The binder covered a surface of the target, a YCII-related domain-containing protein from Rhodobacterales, made up of a helix face, an adjoining stretch of strand, nearby loops and the C-terminal tail. The binder was a 125-residue nanobody, and both chains are numbered sequentially, without an antibody numbering scheme. All structures and binding outcomes were computed predictions, not laboratory measurements.

Target sequence: MIEKSIEIYYDVSTILHAPGGDLLAALEFRNDALEVIDAALEDAGAGEWEGAEIGTDPLTGAPEVNFGFAVDDFDLAEAIVRAAVADTPYVGIREIRRSEQGAPHYA

Starting binder sequence: EVQLVESGGGLVEAGGSLRLSCVASGLTFSLSVMAWFRQVPGQEREFVSHIDISTGKTYYADSVKGRFTISRDNAKNAMYLQMNELKPDDTAVYYCAAVENLYSFSRRSDSGIFWGQGTQVTVSS

The predicted pose of the binder on its target:
């Protein structure tokens, strides 16, 4: 069982030029970005999707989305993710967090 | 399966108040956000308010700020929309919505959102 994971975060308000309260647009962005990133990691055999969330940044209160992937190699997975989104609307990743604790898979 | 049931709609004179309720059942997984939308026939659904379940932060459309208040009662698995100073322009069907966290064991093609059936609010002048 892979214990390493990455979590990819976006600030929705900085990606969508609509007001930060547009929940449906954030949901669509989350699902579409997830599909692009998951396909790239799966094609490279570099990660497996664990879950996706929509919520707010606890520090700023701004709407955010995130996705989690189980990975074997942090550097490789991050490079694949950043390359996959580079020429897409999903280029504005705020942060990729690394975890080695085997946190509960979004359940 | 999560089911959302709205209630509390009705006919009210301008300047009046209503309190909408949304009761969730079948909660077997975590929700990210609960929200209210409204729709006038022939128009797209309009965002009204949402509450982030993990942080408790609330958001409101500009047209309702200061008049509407969203809240949740965890003990009753209920969400509320207190609507004060109602205007004829607030007339619409109000929908409760809930956004789920997605997990690897769920179908990715789902939108991740559940909708209630709606409750009519009519504000007479």
């Amino acid at each position: 069982m892979i214990e390493k994971s990455i979590e990819i975060y976006y600030d929705v308000s900085t990606i969508l030029h609509a007001p930060g309260g547009d929940l449906l647009a954030a949901l669509e962005f989350r699902n579409d970005a997830l599909e692009v990133i998951d396909a790239a990691l799966e094609d490279a055999g570099a990660g497996e999707w664990e879950g996706a969330e929509i919520g707010t940044d606890p520090l700023t209160g701004a709407p955010e989305v995130n996705f989690g992937f189980a990975v074997d190699d942090f550097d490789l997975a991050e490079a694949i993710v950043r390359a996959a989104v580079a020429d897409t609307p999903y280029v504005g990743i705020r942060e990729i967090r690394r975890s080695e604790q085997g946190a509960p898979h979004y359940a | 399966e999560v089911q959302l049931v709205e209630s509390g709609g009705g006919l009210v004179e301008a300047g009046g108040s209503l309190r909408l309720s949304c009761v969730a059942s079948g909660l077997t997984f975590s929700l990210s956000v609960m929200a209210w939308f409204r729709q006038v026939p022939g128009q797209e659904r309009e965002f009204v308010s949402h509450i982030d379940i993990s942080t408790g932060k609330t958001y409101y459309a500009d047209s309702v700020k200061g008049r509407f208040t969203i809240s949740r009662d965890n003990a009753k698995n209920a969400m509320y929309l207190q609507m004060n100073e109602l205007k004829p322009d607030d007339t619409a069907v109000y929908y409760c919505a809930a956004v789920e966290n997605l997990y690897s064991f769920s179908r990715r093609s789902d939108s991740g959102i559940f909708w209630g059936q709606g409750t009519q609010v009519t504000v007479s002048s």

Each step made replacements in the parent, the best binder up to that point, and was judged against it.

## Step 1: D52→E + L102→P + S104→L

In CDR2, D52 hydrogen-bonded to target T56. In CDR3, L102 lay against target R30, W49 and A52, and S104 against W49 and E50; their backbones paired with A52 and E50, respectively. The predicted outcome for binding was a decline. The variant could not be placed reliably on the target. Proline has no backbone NH and may have disrupted the pairing, but no replacement was isolated.

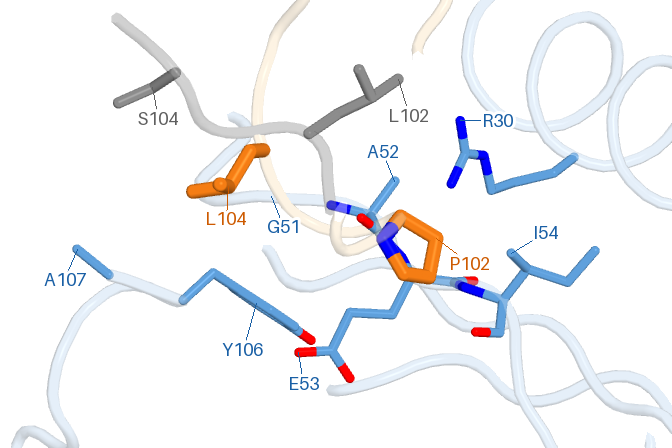
L102→P and S104→L, overlaid on the parent's pose near target R30 and G51–I54, with old side chains gray, new ones orange and target residues blue. The close-ups each come from a single predicted structure, whose polar contacts are dashed; the text follows the consensus of the predictions, so the two can differ.

## Step 2: S111→F

The backbone of CDR3 residue S111 hydrogen-bonded to target N31. With phenylalanine in place, the binder was predicted to bind about as well as before. The ring rested on N31 instead, and binder H50 gained a hydrogen bond to target T56, apparently an even trade. The parent was kept.

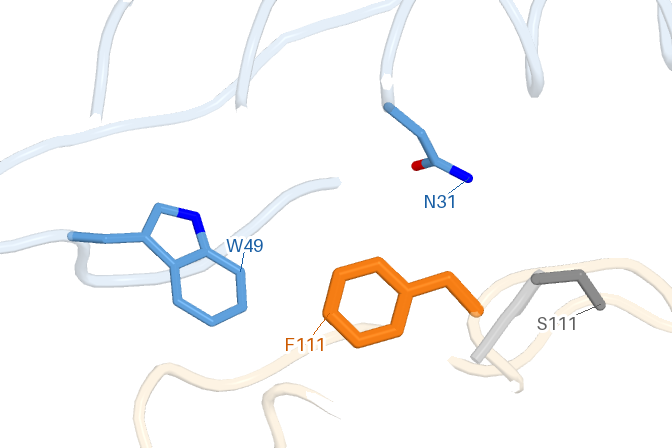
S111→F with target N31 and W49.

## Step 3: K57→T + F105→Y + G112→S

K57 in CDR2 lay against target G61, while in CDR3, F105 grazed target A107 and G112 grazed R30. Against the parent, the variant was predicted to bind tighter, and it became the new parent. S112 hydrogen-bonded to target R30, and binder H50 to the backbone of target G61; T57 and Y105 made only glancing contact. The new bonds may explain the gain, though no single replacement could be credited.

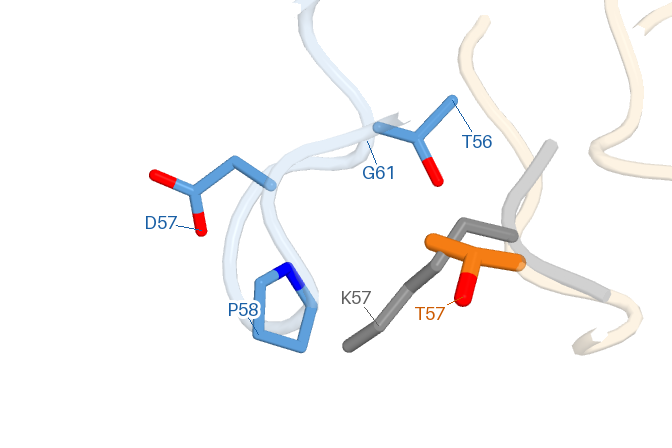
K57→T with target T56, D57, P58 and G61.

## Step 4: S104→N

S104 sat against target W49 and E50 and paired with the E50 backbone. The predicted outcome was a large improvement, and N104 was carried forward. Asparagine kept those contacts and added a hydrogen bond to the W49 backbone. Binder E100 also gained a backbone bond to target R30, N101 bonded to the target I54 backbone, and T57 settled against target P58. The amide probably fastened CDR3 to the strand and helped seat its neighbors.

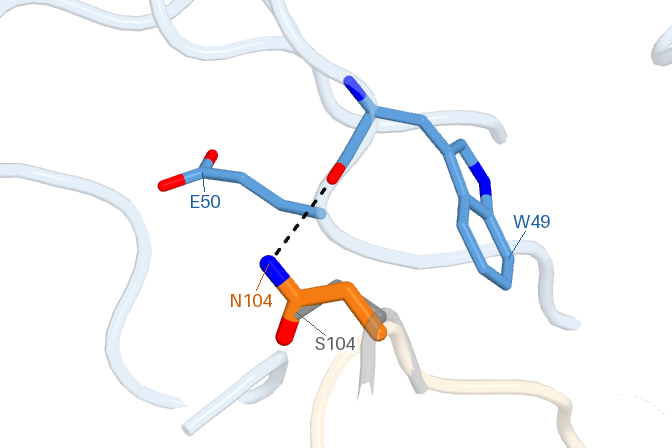
S104→N with target W49 and E50.

## Step 5: Y103→F

Y103 in CDR3 hydrogen-bonded to target E53 and leaned on E53 and Y106. With phenylalanine there, modelled binding was far worse. The ring touched target Y106 and A107 but left E53, as did binder N101. The hydroxyl, the only group removed, likely anchored the ring to the glutamate.

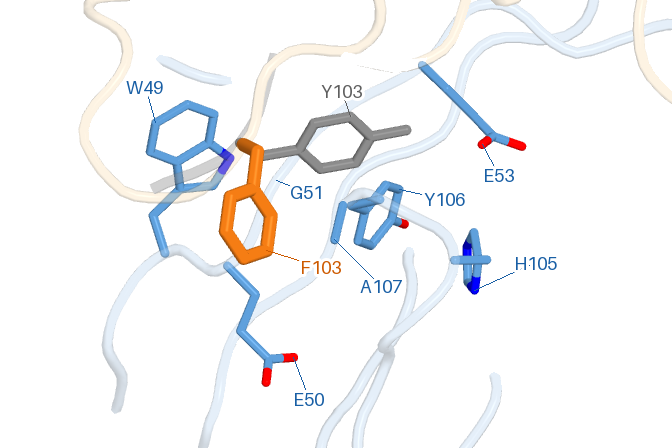
Y103→F with target E53, Y106 and A107.

## Step 6: S112→L

In the current parent, S112 hydrogen-bonded to N31 on the target helix. Compared with it, the leucine variant was predicted to bind much more weakly. L112 merely brushed target L27, R30 and N31, suggesting that a larger nonpolar group gave up the bond without finding compensating packing.

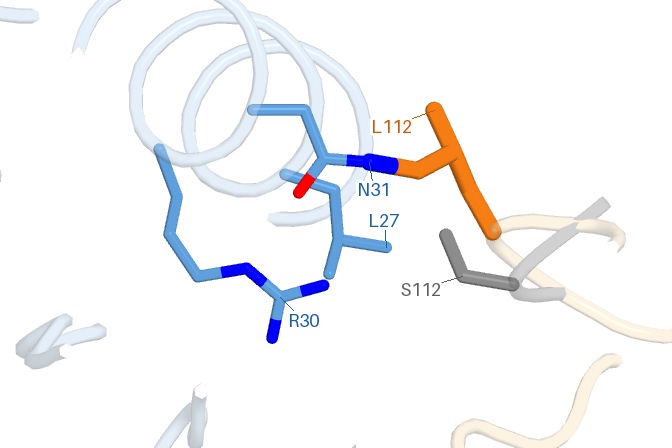
S112→L with target L27, R30 and N31.

## Step 7: Y59→D

Y59 in CDR2 rested on the target glycines G20 and G61. The predicted result was a steep decline. D59 still touched both and bonded to the target G21 backbone, but CDR3 lost its hydrogen bonds to target R30 and I54. A flat ring may cover exposed glycines better than a carboxylate, which is costly to desolvate.

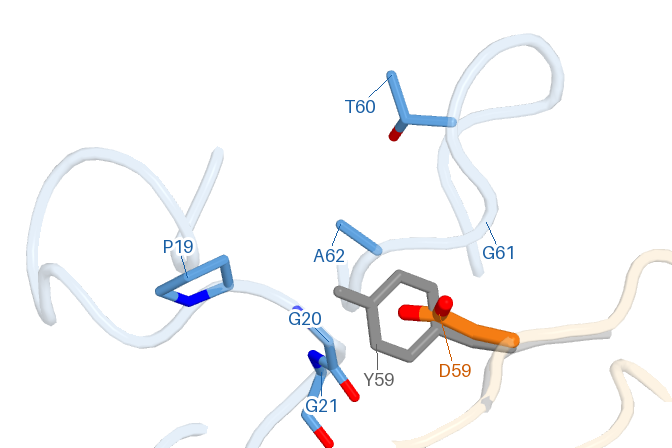
Y59→D with target G20, G21 and G61.

## Step 8: S112→R

This replacement again removed the serine bonded to target N31. With arginine in place, the binder was expected to bind far worse. R112 found no stable partner, and binder N104 lost its bond to the target W49 backbone. A long cationic side chain probably fitted poorly so near target R30.

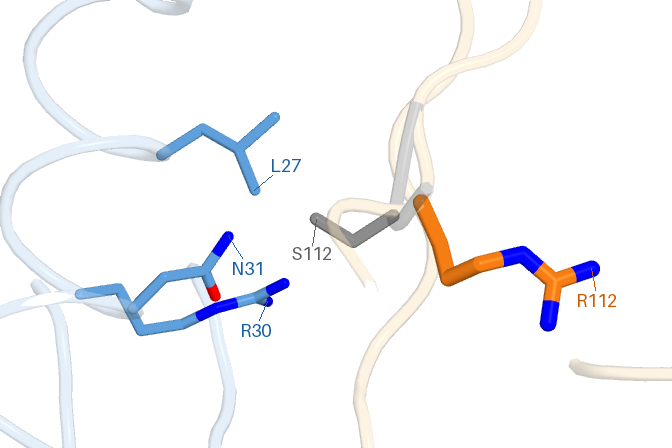
S112→R with target L27, R30 and N31.

## Step 9: N104→Y

N104 touched target W49 and E50 and hydrogen-bonded to both backbones. Relative to the parent, the variant's predicted binding was much weaker. Tyrosine kept the packing and the E50 pairing but lost the W49 bond, and CDR3 bonds to target R30, E53 and I54 disappeared too. The site appeared to reward the amide's hydrogen bond more than bulk.

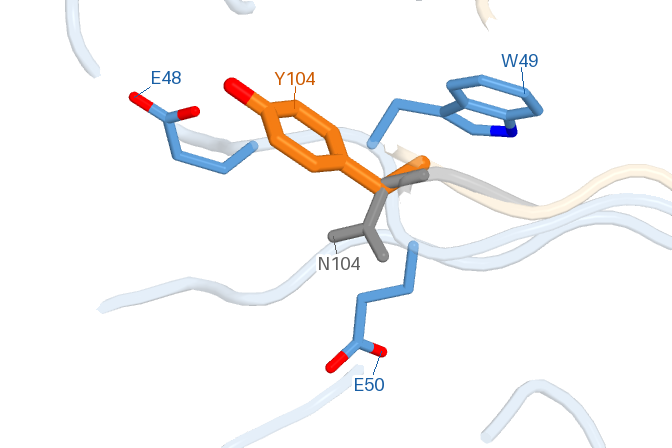
N104→Y with target E48, W49 and E50.

## Step 10: S32→A + V99→Y + N104→P

S32 in CDR1 bonded to the target I54 backbone, V99 in CDR3 touched target L23 and I54, and N104 held W49 and E50. The computed outcome was a large decline. Y99 additionally reached target L27, but A32 had no lasting contact and P104 made neither of asparagine's hydrogen bonds. Those losses along the strand were a plausible cause, although the blame could not be apportioned.

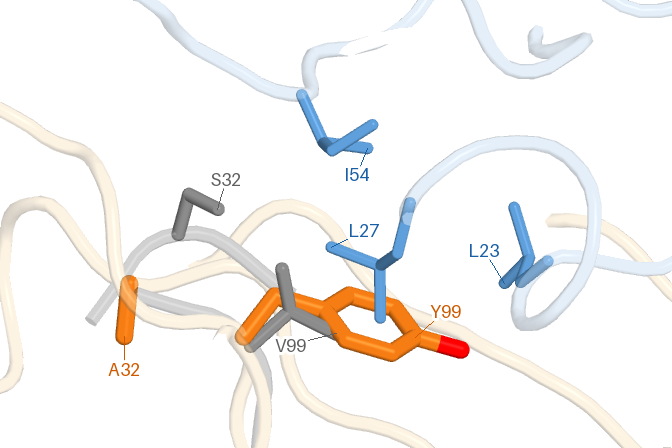
V99→Y and S32→A with target L23, L27 and I54.

## Step 11: Y105→L

Y105 lay on the target's terminal A107 and bonded to its backbone. With leucine there, predicted binding was far poorer. L105 lost steady contact, and CDR3 bonds to target R30, W49 and I54 vanished, despite a new salt bridge from binder R108 to target E42. An aromatic ring here may help hold the loop in position.

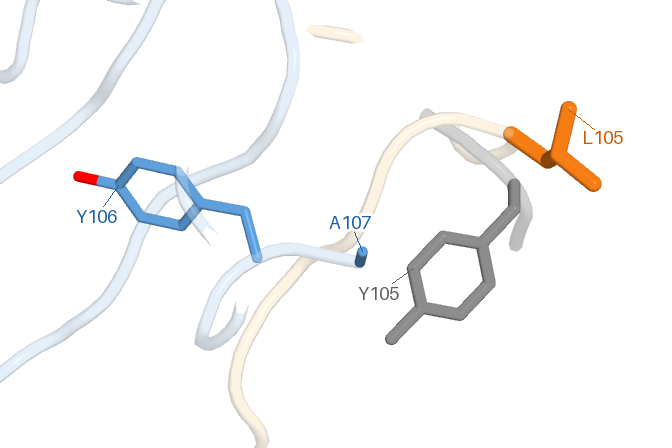
Y105→L with target Y106 and A107.

## Step 12: N101→V

N101 in CDR3 lay against target E53 and bonded to the I54 backbone. Set against the parent, the variant was predicted to bind much more weakly. Valine touched target E53 and Y106 but lost the I54 bond, and binder Y103 lost its bond to E53. A nonpolar side chain presumably could not sustain this polar network.

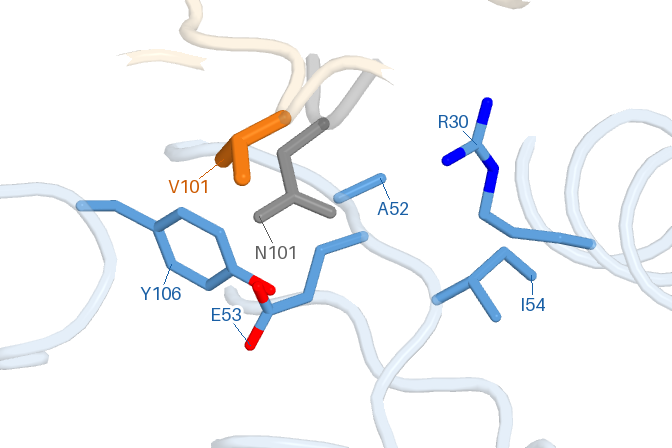
N101→V with target E53, I54 and Y106.

## Step 13: S112→V

S112, the partner of target N31, was exchanged for a small branched residue. The predicted outcome was a sharp decline. V112 packed against target L27 but made no bond to N31, and CDR3 bonds to target R30 and I54 were lost. Together with leucine and arginine, this suggested a need for a side chain both small and polar.

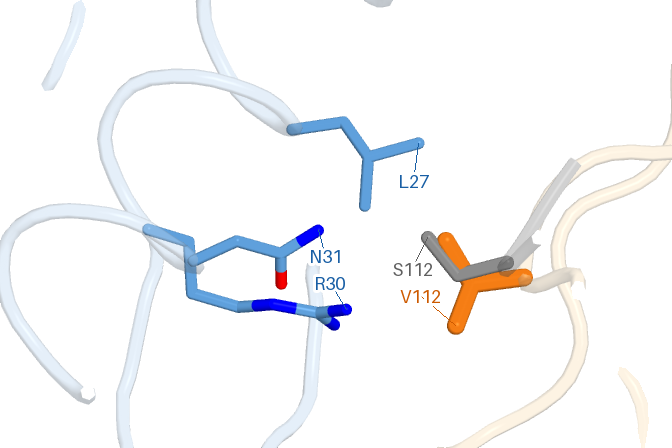
S112→V with target L27, R30 and N31.

## Step 14: V33→I

V33 in CDR1 touched target L23. With isoleucine in place, the binder was predicted to bind better, and the variant became the parent. I33 kept L23 and also reached target I54, G55 and T56, while binder D52 gained a bond to the T56 backbone. The extra carbon probably filled space between helix and strand.

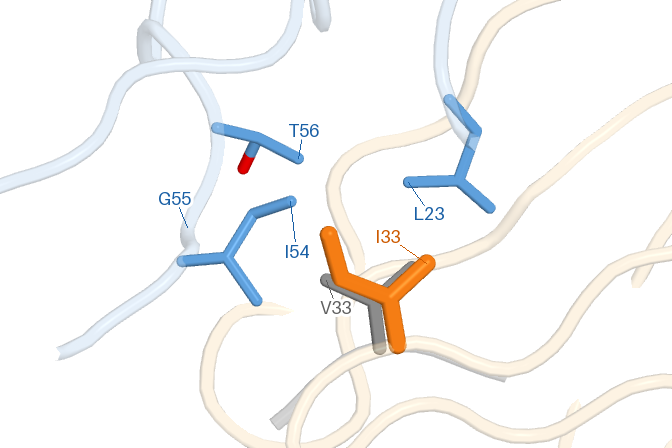
V33→I with target L23, I54, G55 and T56.

## Step 15: S32→T + V99→T + S112→R

S32 bonded to the target I54 backbone, V99 lay on target L23 and L27, and S112 touched L27 and bonded to N31. Versus the parent, modelled binding was much weaker. T32 kept its bond, T99 lost L27, and R112 only skimmed L27 and R30. Arginine had fared badly alone in step 8 and may have sufficed, leaving the threonines' effects unresolved.

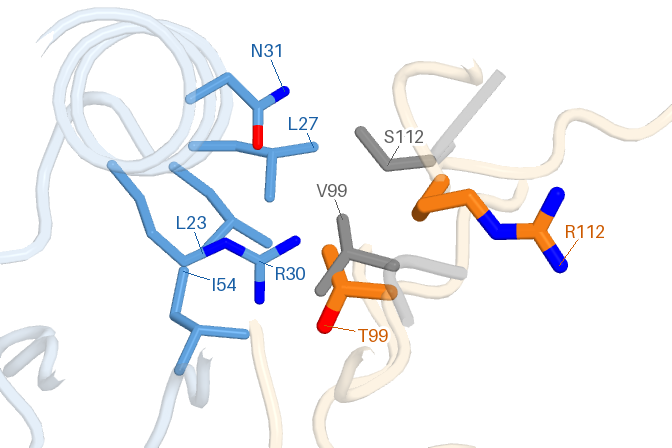
V99→T and S112→R with target L23, L27, R30 and N31.

## Step 16: N101→D

N101 still lay against target E53 and bonded to the I54 backbone. The predicted outcome was a large decline. Aspartate kept both contacts but brought a negative charge close to E53, and binder Y103 no longer packed on that glutamate. Since the shape hardly changed, repulsion was the likely cause.

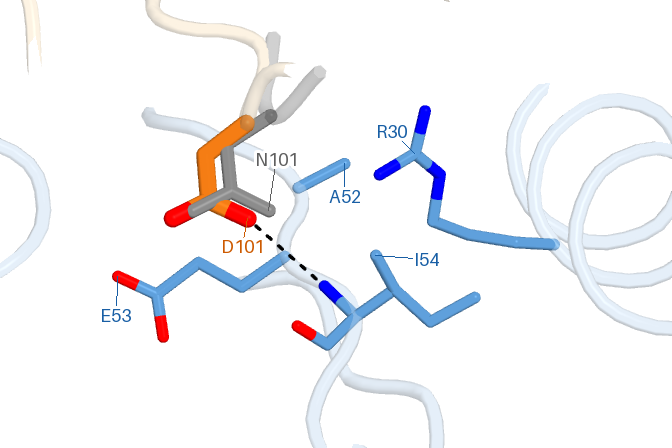
N101→D with target A52, E53 and I54.

## Step 17: Y105→F

In this parent, Y105 simply rested on target A107. With phenylalanine restored, the binder was expected to bind about the same, and Y105 was retained. F105 made the same contact. Given the leucine result, the ring seemed to matter more than the hydroxyl.

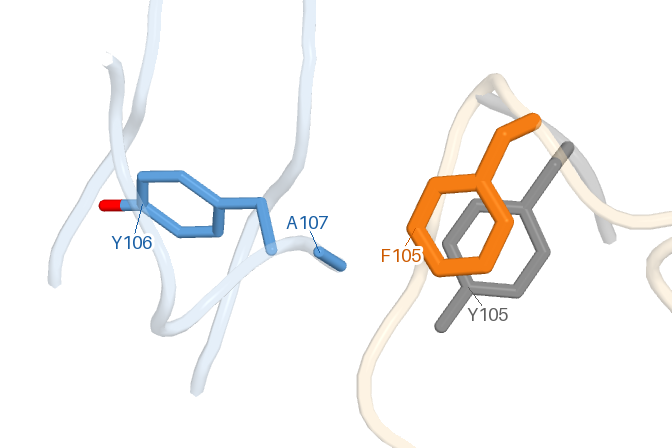
Y105→F with target Y106 and A107.

## Step 18: A35→Y

A35 in CDR1 made only marginal contact with target L23. Beside the parent, the variant was predicted to bind far more weakly. No dependable complex emerged, so contacts offered no explanation; the large ring may simply have lacked room.

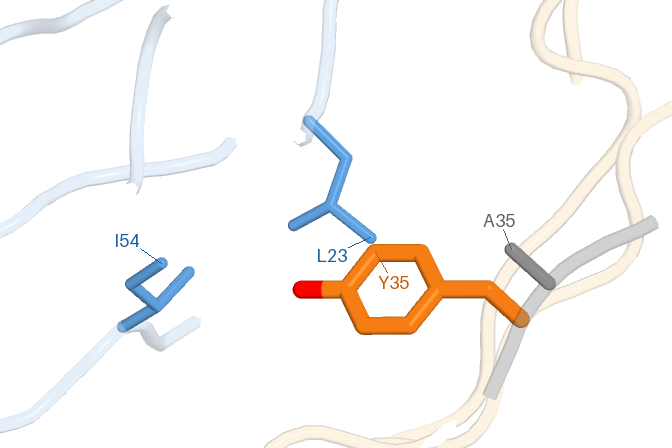
A35→Y with target L23 and I54.

## The final design

The best design came from step 14 and carried V33→I + K57→T + S104→N + F105→Y + G112→S. It was predicted to bind far better than the starting nanobody, with a confidently modelled interface.

Final binder sequence: EVQLVESGGGLVEAGGSLRLSCVASGLTFSLSIMAWFRQVPGQEREFVSHIDISTGTTYYADSVKGRFTISRDNAKNAMYLQMNELKPDDTAVYYCAAVENLYNYSRRSDSSIFWGQGTQVTVSS

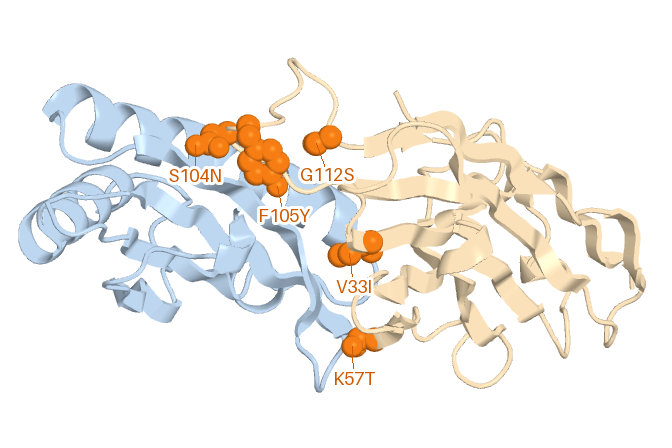
The final complex, with the target pale blue, the binder pale orange and side chains that differ from the start as orange spheres.

## What the target favored

Along the target strand from W49 to I54, the predictions favored hydrogen bonding through backbone and neutral polar side chains. Binder L102 and N104 paired with the strand, asparagines at 101 and 104 bonded to its backbone, as did S32, and the Y103 hydroxyl engaged target E53.

Target L23, L24 and L27 were covered by nonpolar binder residues, including I33, F37, V99, I113 and W115, with isoleucine preferred to valine at 33. Binder position 112 favored a small serine near target N31, position 59 tyrosine over the target glycines, and position 105 either tyrosine or phenylalanine against the tail.

The predictions disfavored negative charge at binder positions 59 and 101, nonpolar or long side chains at 112, tyrosine at 35, and trading away the hydrogen bonds at 101, 103 or 104. Proline at the strand-pairing positions was also suspect, although it was tried only alongside other replacements.